# Reading substitutions in a minibinder against a TlpA family protein

The target is a TlpA disulfide reductase family protein from Bacillaceae. Its site is largely helical, with hydrophobic side chains lying among polar and charged ones.

Target sequence: MEQTPSFCLKKYRTDESICLTDYKEKPVLIHLWVAWCPDCIREIPLIEQFHRSISSDDFVILTVNVTGREGTTEQRDKFIKNLSLSVPVLIDEGTTVYDQFGCQSVPTTILLDRKHNIIETYTDRNRFQDILSGISKQLAIRKA

Starting binder, 63 residues: NLEEFLEKMIEIVESNDSDEAEKKLMELVNKYKDKFDEKERKIMFAIFKTLLEIAKQKKKKKQ

Folding the sequences together gives this model.
């Protein structure tokens, strides 16, 4: 019936593009953010902590910087450098991916199952613990 | 199961001060670590470390 949106975006400061279809059969967390947003600034370090603690073979984490909603690239670049982020940072084309997933605010975090169906969408009304709960459910699901 | 275990960890973080939460989380992990296989234990540990970080952030704000 309804198809899950798909995308290809360039990684921050590279010519490499990452497509959602590169991660077939893996659950994916997509975190959309901007550097001026206090809730985003608080959540990115938690996402990085979890990313460093888990194997990407079983669960994929992608962050998307929503350039069309950013203030300055200097603020974003400083934030990324200060955190030494290892989690992938993808650069939206304006707000293209943001709009495809129907986001209405930042931060927005989208959880996809192994078939890339949208399981849950999290906003600033959610605690990070809610995201962890959603992740753990996906990780507990065995390959069917 | 892992989902029930996570719910217990979340409750501990939300119901306790950071120091008490860390103590209770470590006790819970030790009690259940042998009930999970190697892959599940890695997931449990990753979630545990992230919840500890959340609890530490709460302590800094209350200081």
């Amino acid at each position: 019936m309804e198809q899950t949106p798909s995308f290809c975006l360039k990684k921050y400061r590279t010519d490499e593009s990452i497509c959602l279809t590169d991660y077939k059969e893996k659950p994916v967390l997509i975190h959309l953010w901007v550097a001026w947003c206090p809730d985003c600034i608080r959540e990115i370090p938690l996402i990085e902590q979890f990313h460093r603690s888990i194997s990407s073979d079983d669960f994929v984490i992608l962050t998307v910087n929503v350039t069309g909603r950013e203030g300055t690239t200097e603020q974003r670049d400083k934030f990324i450098k200060n955190l030494s982020l290892s989690v992938p940072v993808l650069i939206d084309e304006g707000t293209t991916v943001y709009d495809q997933f129907g986001c209405q605010s930042v931060p927005t975090t989208i959880l996809l199952d192994r078939k890339h169906n949208i399981i849950e969408t999290y906003t600033d009304r959610n605690r990070f613990q809610d995201i962890l709960s959603g992740i753990s459910k996906q990780l507990a699901i065995r390959k069917a | 199961n892992l989902e029930e275990f996570l719910e217990k960890m979340i409750e501990i973080v939300e119901s306790n001060d950071s120091d008490e939460a860390e103590k209770k989380l470590m006790e819970l992990v030790n009690k259940y670590k042998d009930k999970f296989d190697e892959k599940e234990r890695k997931i449990m540990f990753a979630i545990f470390k992230t919840l500890l970080e959340i609890a530490k952030q709460k302590k800094k704000k209350k200081q």

The starting binder meets the site through helices 1 and 3. All structures and binding effects here are computed predictions, not laboratory measurements. Each design modifies the incumbent, the best design so far, and is compared with it. Residues belong to the binder unless marked as the target's.

## Design 1: A46K

A46, in helix 3, rests against target F50 and S53. Does A46K improve or worsen binding?

Prediction: It worsens it greatly, and the incumbent stays. The complex cannot be modelled with confidence. A long, charged lysine probably fits poorly against this partly aromatic surface.

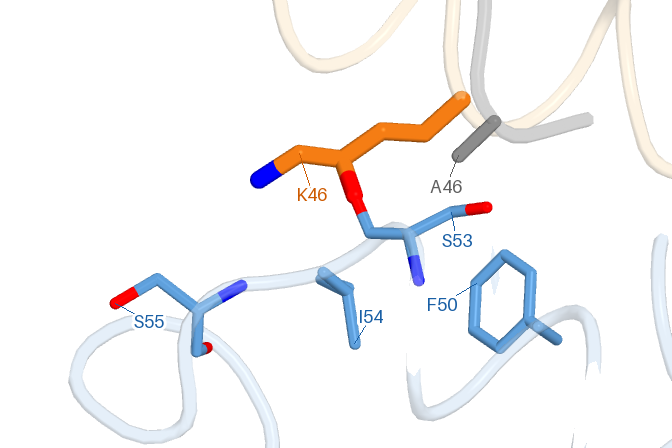
A46K near target F50 and S53, with the old side chain gray, the new one orange and target residues blue. Each close-up shows one of several predicted models, with close polar atoms joined by dashes; only those that persist from model to model count as bonds in the text.

## Design 2: E7Q+K8R+K49D

E7 and K8, in helix 1, make no lasting target contact, while K49, in helix 3, grazes target Q49 and S53. Do these substitutions improve binding?

Prediction: Yes, and this becomes the incumbent. Q7 packs against target S133 and hydrogen-bonds to it, backbone included, while I10 gains target L132. R8 and D49 engage no more than their predecessors, so the glutamine amide is the likeliest contributor, though it is not tested alone.

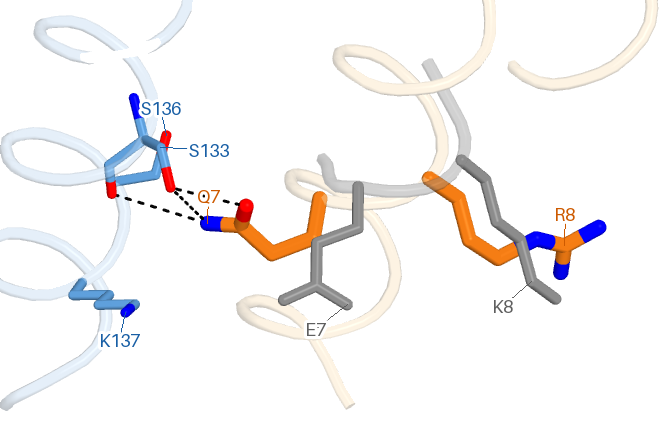
E7Q and K8R, with target S133, S136 and K137.

## Design 3: L6V+I10R+E14I+I54V

In helix 1, L6 touches target S136, I10 covers target Q129, L132 and S133, and E14 forms a salt bridge with target R127. I54, in helix 3, meets target L46, F128 and Q129. What happens to the bound state?

Prediction: It is destabilised, so the incumbent stays. Both valines keep their partners. R10 pairs with target D130 but leaves target L132, and I14 touches target R127 without a salt bridge. Lost hydrophobic cover and charge pairing may share the blame.

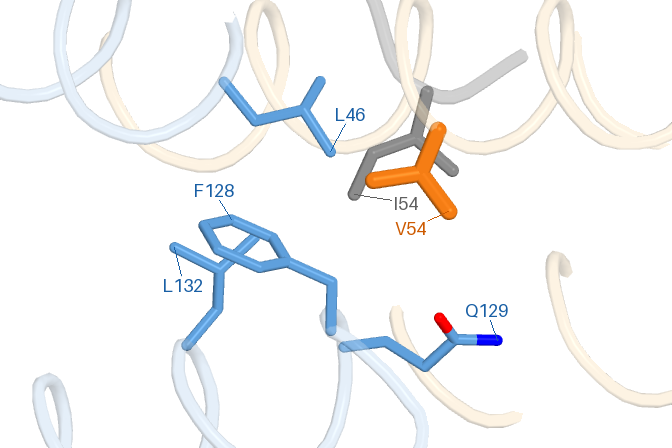
I54V with target L46, F128, Q129 and L132.

## Design 4: E3D+D49K

E3, in helix 1, lies against target K137 and A140; D49 only brushes the target. What effect on binding is expected?

Prediction: Essentially none, and the incumbent is retained. The shorter D3 scarcely reaches the target, and K49 remains peripheral. Tolerating the return of lysine suggests that charge at 49 matters little.

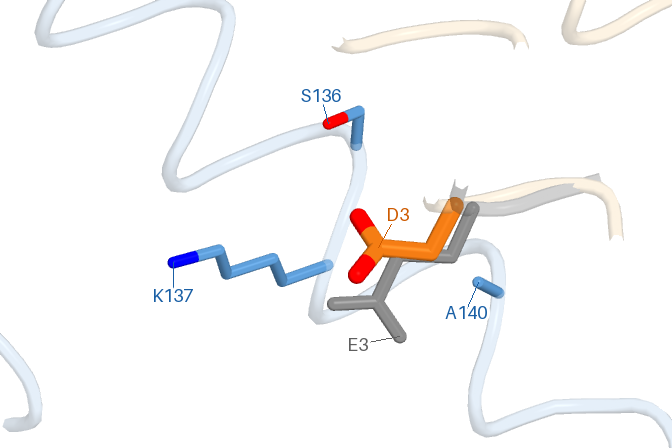
E3D with target S136, K137 and A140.

## Design 5: E3R+E14Y+K39E+L51H

E3 touches target K137 and A140, and E14 pairs with target R127. In helix 3, K39 sits near the like-charged target R142, and L51 contacts target L132. Is binding lower or higher afterwards?

Prediction: Much lower, leaving the incumbent in place. No reliable binding pose emerges. Polar histidine at a hydrophobic contact, arginine beside a target lysine and the removal of E14's charge are all plausible causes.

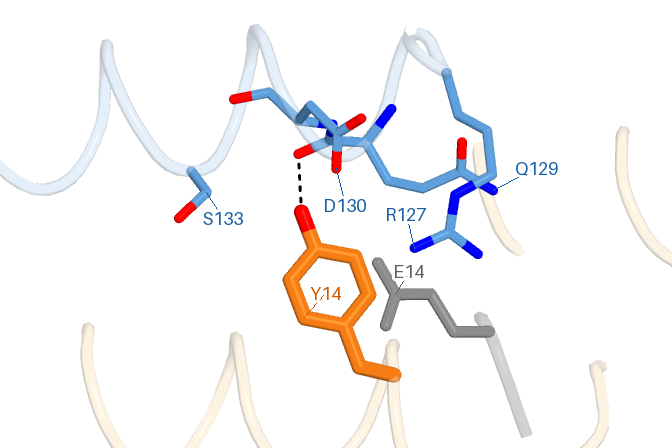
E14Y with target R127, Q129 and D130.

## Design 6: A46M+I47V+D49L+E53Q

Along helix 3, A46 touches target F50, S53 and I54, I47 meets target F50, D49 is marginal, and E53 lies on target L46. Does this variant hold on as well?

Prediction: No, far less well, and it is dropped. M46 keeps alanine's partners, V47 and L49 hardly touch the target, and Q53 adds target Q49. Helix 1 loses contacts at E3, Q7 and I10, suggesting that bulk at 46 or weaker packing at 47 shifts the whole binder.

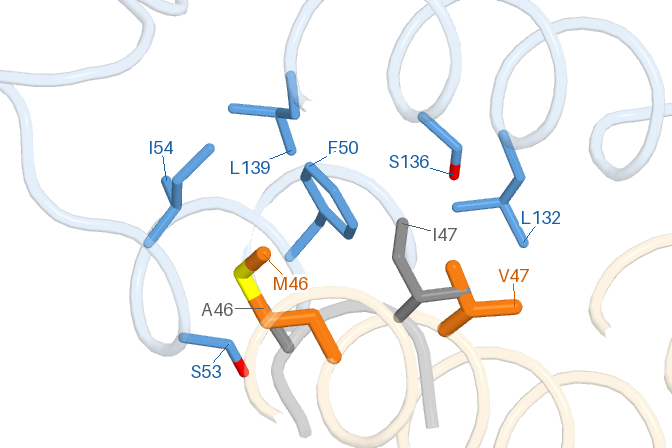
A46M and I47V with target F50, S53, I54 and L132.

## Design 7: Q57E

Q57, in helix 3, packs against target L46. Does Q57E help or hurt binding?

Prediction: Neither; it looks neutral, and Q57 stays. E57 has no persistent target contact, so the original packing probably contributes little in this incumbent.

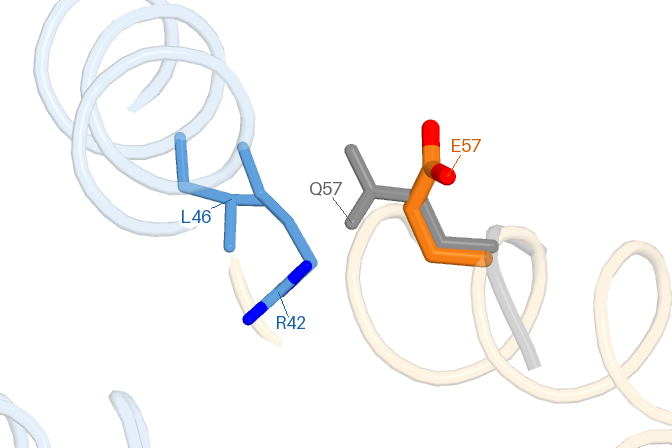
Q57E with target R42 and L46.

## Design 8: E3Q+E14Q+I43L+A46L

E3 and E14 lie by target K137 and R127, respectively. I43, in helix 3, contacts target L139, and A46 faces target F50, S53 and I54. Does this set strengthen binding?

Prediction: No, it makes binding much worse and is discarded. The binder's placement becomes uncertain. Neutralising acids near basic residues could hurt, as could crowding at 46, but the effects cannot be separated here.

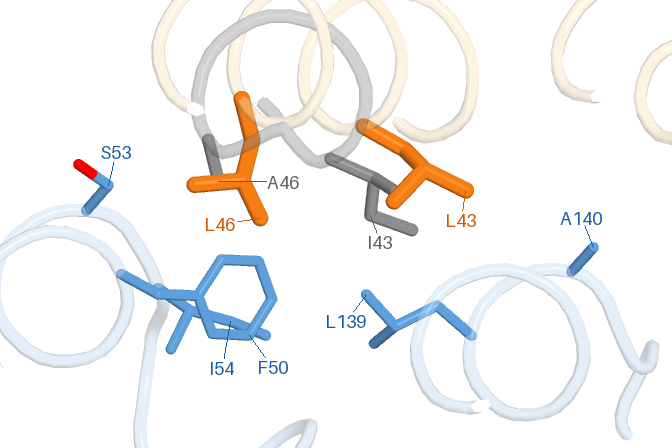
A46L and I43L with target F50, S53, I54 and L139.

## Design 9: A46K+I47L

A46 and I47 both touch target F50. How does this pair of substitutions affect the bound state?

Prediction: It is strongly destabilised, and the incumbent stands. Again no dependable pose is found. A46K alone does the same to the starting binder, so lysine is probably sufficient, and I47L offers no rescue.

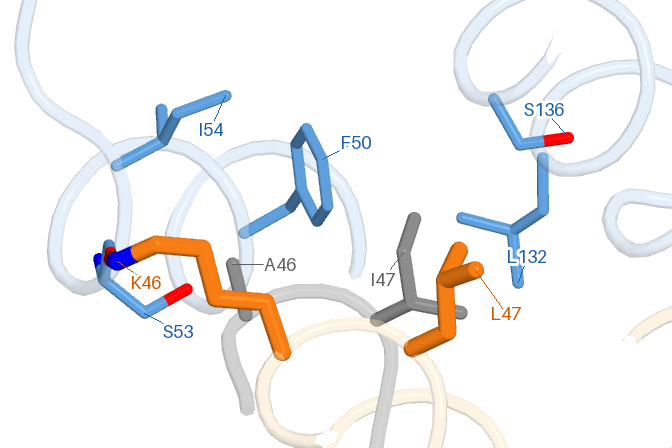
A46K and I47L with target F50, S53, I54 and L132.

## Design 10: A46L

A46 sits against target F50, S53 and I54. What should leucine here do to binding?

Prediction: Diminish it sharply, so alanine stays. L46 retains target S53 and I54 but loses target F50. Although E3 gains a salt bridge with target K137, Q7 loses its bond to the target backbone and I10 leaves target L132. Since even an uncharged replacement does poorly, size appears to be the problem.

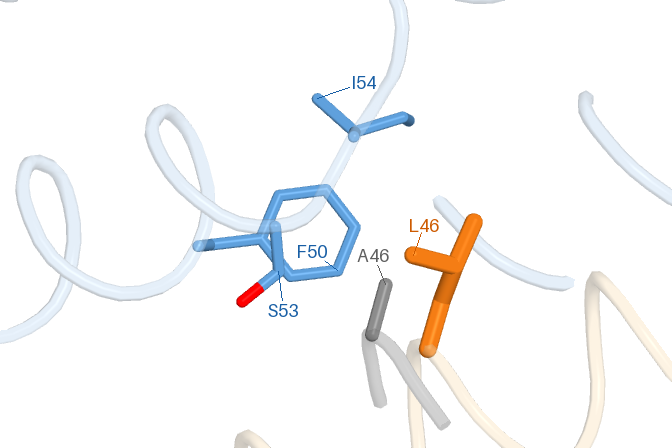
A46L with target F50, S53 and I54.

## Design 11: L6A+D49T+I54L+Q57M

L6 contacts target S136, D49 skims target Q49 and S53, I54 meets target L46, F128 and Q129, and Q57 touches target L46. Does binding rise or fall?

Prediction: It stays about the same, and the incumbent remains. T49 hydrogen-bonds to target Q49 and S53, and M57 adds target P45. However, A6 makes only slight contact and L54 loses target F128. Gains and losses may cancel.

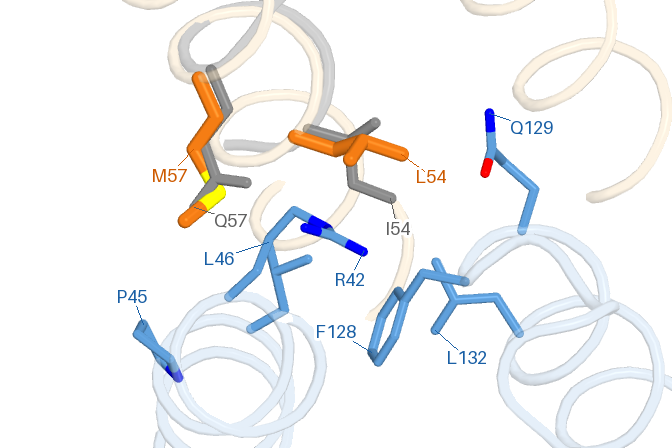
I54L and Q57M with target P45, L46, F128 and Q129.

## Design 12: K39R

K39 lies close to the positively charged target R142. Does the K39R variant grip as well?

Prediction: Yes, and even better; it becomes the incumbent. R39 forms a salt bridge with target D58 and a hydrogen bond to the backbone of target L139, while E40 pairs with target R142. Arginine's reach and broad hydrogen-bonding group apparently outweigh repulsion from target R114 and R142.

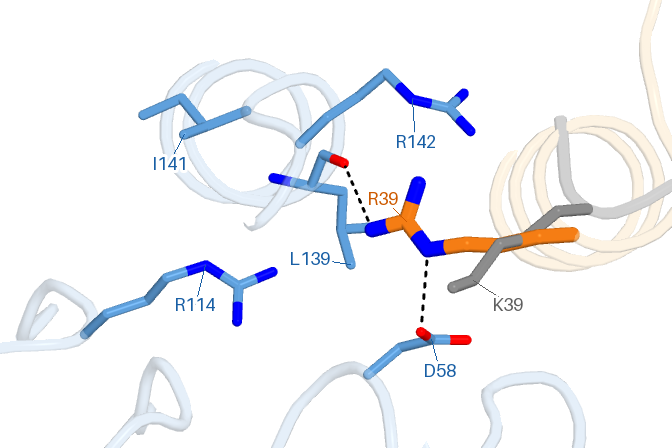
K39R with target D58, R114, L139 and R142.

## Design 13: I43L

I43 packs against target L139. Is binding to the target higher or lower after I43L?

Prediction: Lower, so I43 stays. L43 touches the same residue, and the contacts do not explain the loss. Isoleucine's branching may simply fit better.

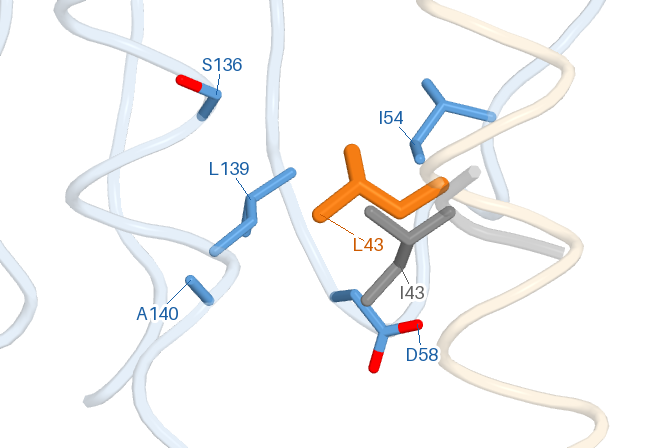
I43L with target I54, L139 and A140.

## Design 14: I10R+R39N+D49K+I54V

I10 covers target L132 and S133, R39 bonds to target D58 and L139, D49 is peripheral, and I54 meets target L46, F128 and Q129. Is binding improved?

Prediction: No, it is far weaker, and the incumbent holds. R10 pairs with target D130 but leaves target L132 and approaches the like-charged target R127. N39 loses arginine's bonds, K49 stays marginal, and V54 keeps only target L46. Q7 also lets go of its hydrogen bonds to target S133. The losses probably add up.

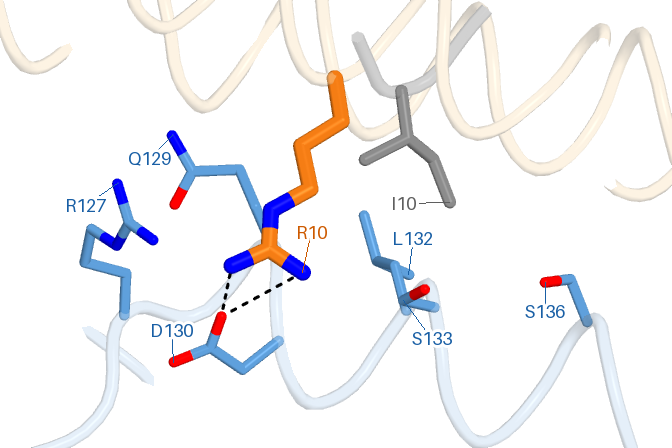
I10R with target R127, Q129, D130 and L132.

## Design 15: E53A+K61E

E53 lies against target L46, while K61, late in helix 3, has no stable contact. What is the impact on the bound state?

Prediction: It is stabilised, giving a new incumbent. A53 packs on target Q49, and E61 just reaches target R42. Q57 gains a hydrogen bond to that arginine's backbone and L2 meets target A140, although A46 loses target F50. Removing a charge beside leucine and placing an acid near arginine could both help.

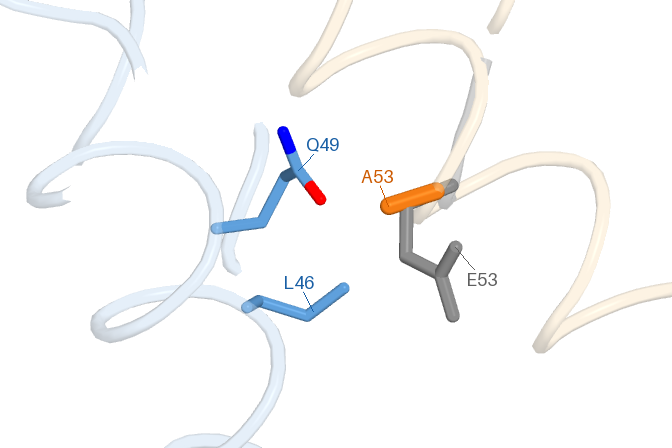
E53A with target L46 and Q49.

## Design 16: N1G+E11A+E14N+K42R

N1 at the terminus, E11 in helix 1 and K42 in helix 3 lack steady contacts. E14 pairs with target R127 but sits near the acidic target D130. What is the expected effect on binding?

Prediction: Binding is enhanced, and this becomes the incumbent. N14 hydrogen-bonds to target R127 and Q129, and the binder's R42 forms a salt bridge with target D58. G1 and A11 remain unengaged. Asparagine may preserve polar contact without acid repulsion, so a charge at 14 seems dispensable, but no substitution is isolated.

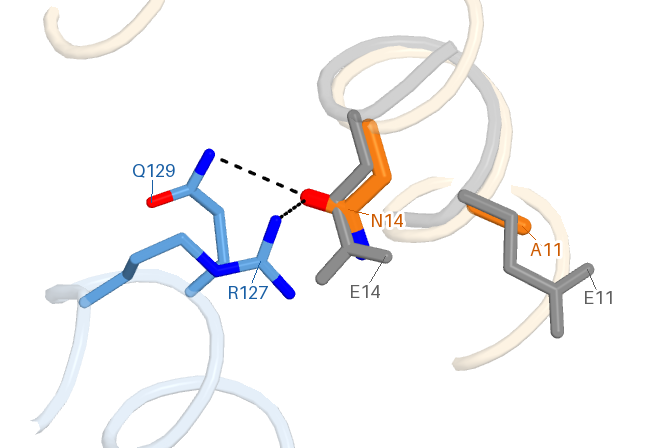
E14N and E11A, with target R127 and Q129.

## What the target wants

Design 16 is the best overall, with a confidently modelled interface and far better predicted binding than the start. It carries N1G+E7Q+K8R+E11A+E14N+K39R+K42R+K49D+E53A+K61E.

Final binder: GLEEFLQRMIAIVNSNDSDEAEKKLMELVNKYKDKFDERERRIMFAIFDTLLAIAKQKKKEKQ

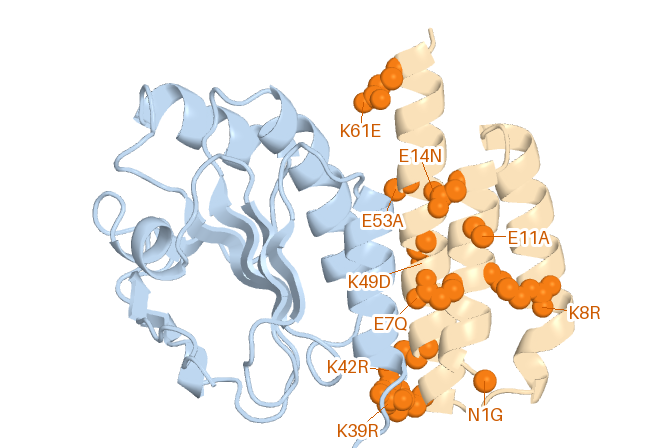
The final complex, target pale blue and binder pale orange, with side chains that differ from the start as orange spheres.

The predictions favor a hydrophobic centre: I10, I47 and L51, joined by T50, around target L132; I43 against target L139; and I54 against target L46 and F128. Position 46 needs to be small, with alanine preferred over every replacement tried.

Around this centre they favor amides at 7 and 14 for hydrogen bonds to target S133, R127 and Q129, and arginines at 39 and 42 for the target L139 backbone and target D58. Acids at 37 and 40 pair with target R142, and E61 pairs with target R42, next to a helix face carrying the small A53. Of the retained substitutions, only K39R is tested alone. Positions 49 and 57 appear tolerant.

The predictions argue against bulk at 46 and leucine at 43. Less certainly, since these come only in combinations, they disfavor arginine at 10, histidine at 51 and valine at 54.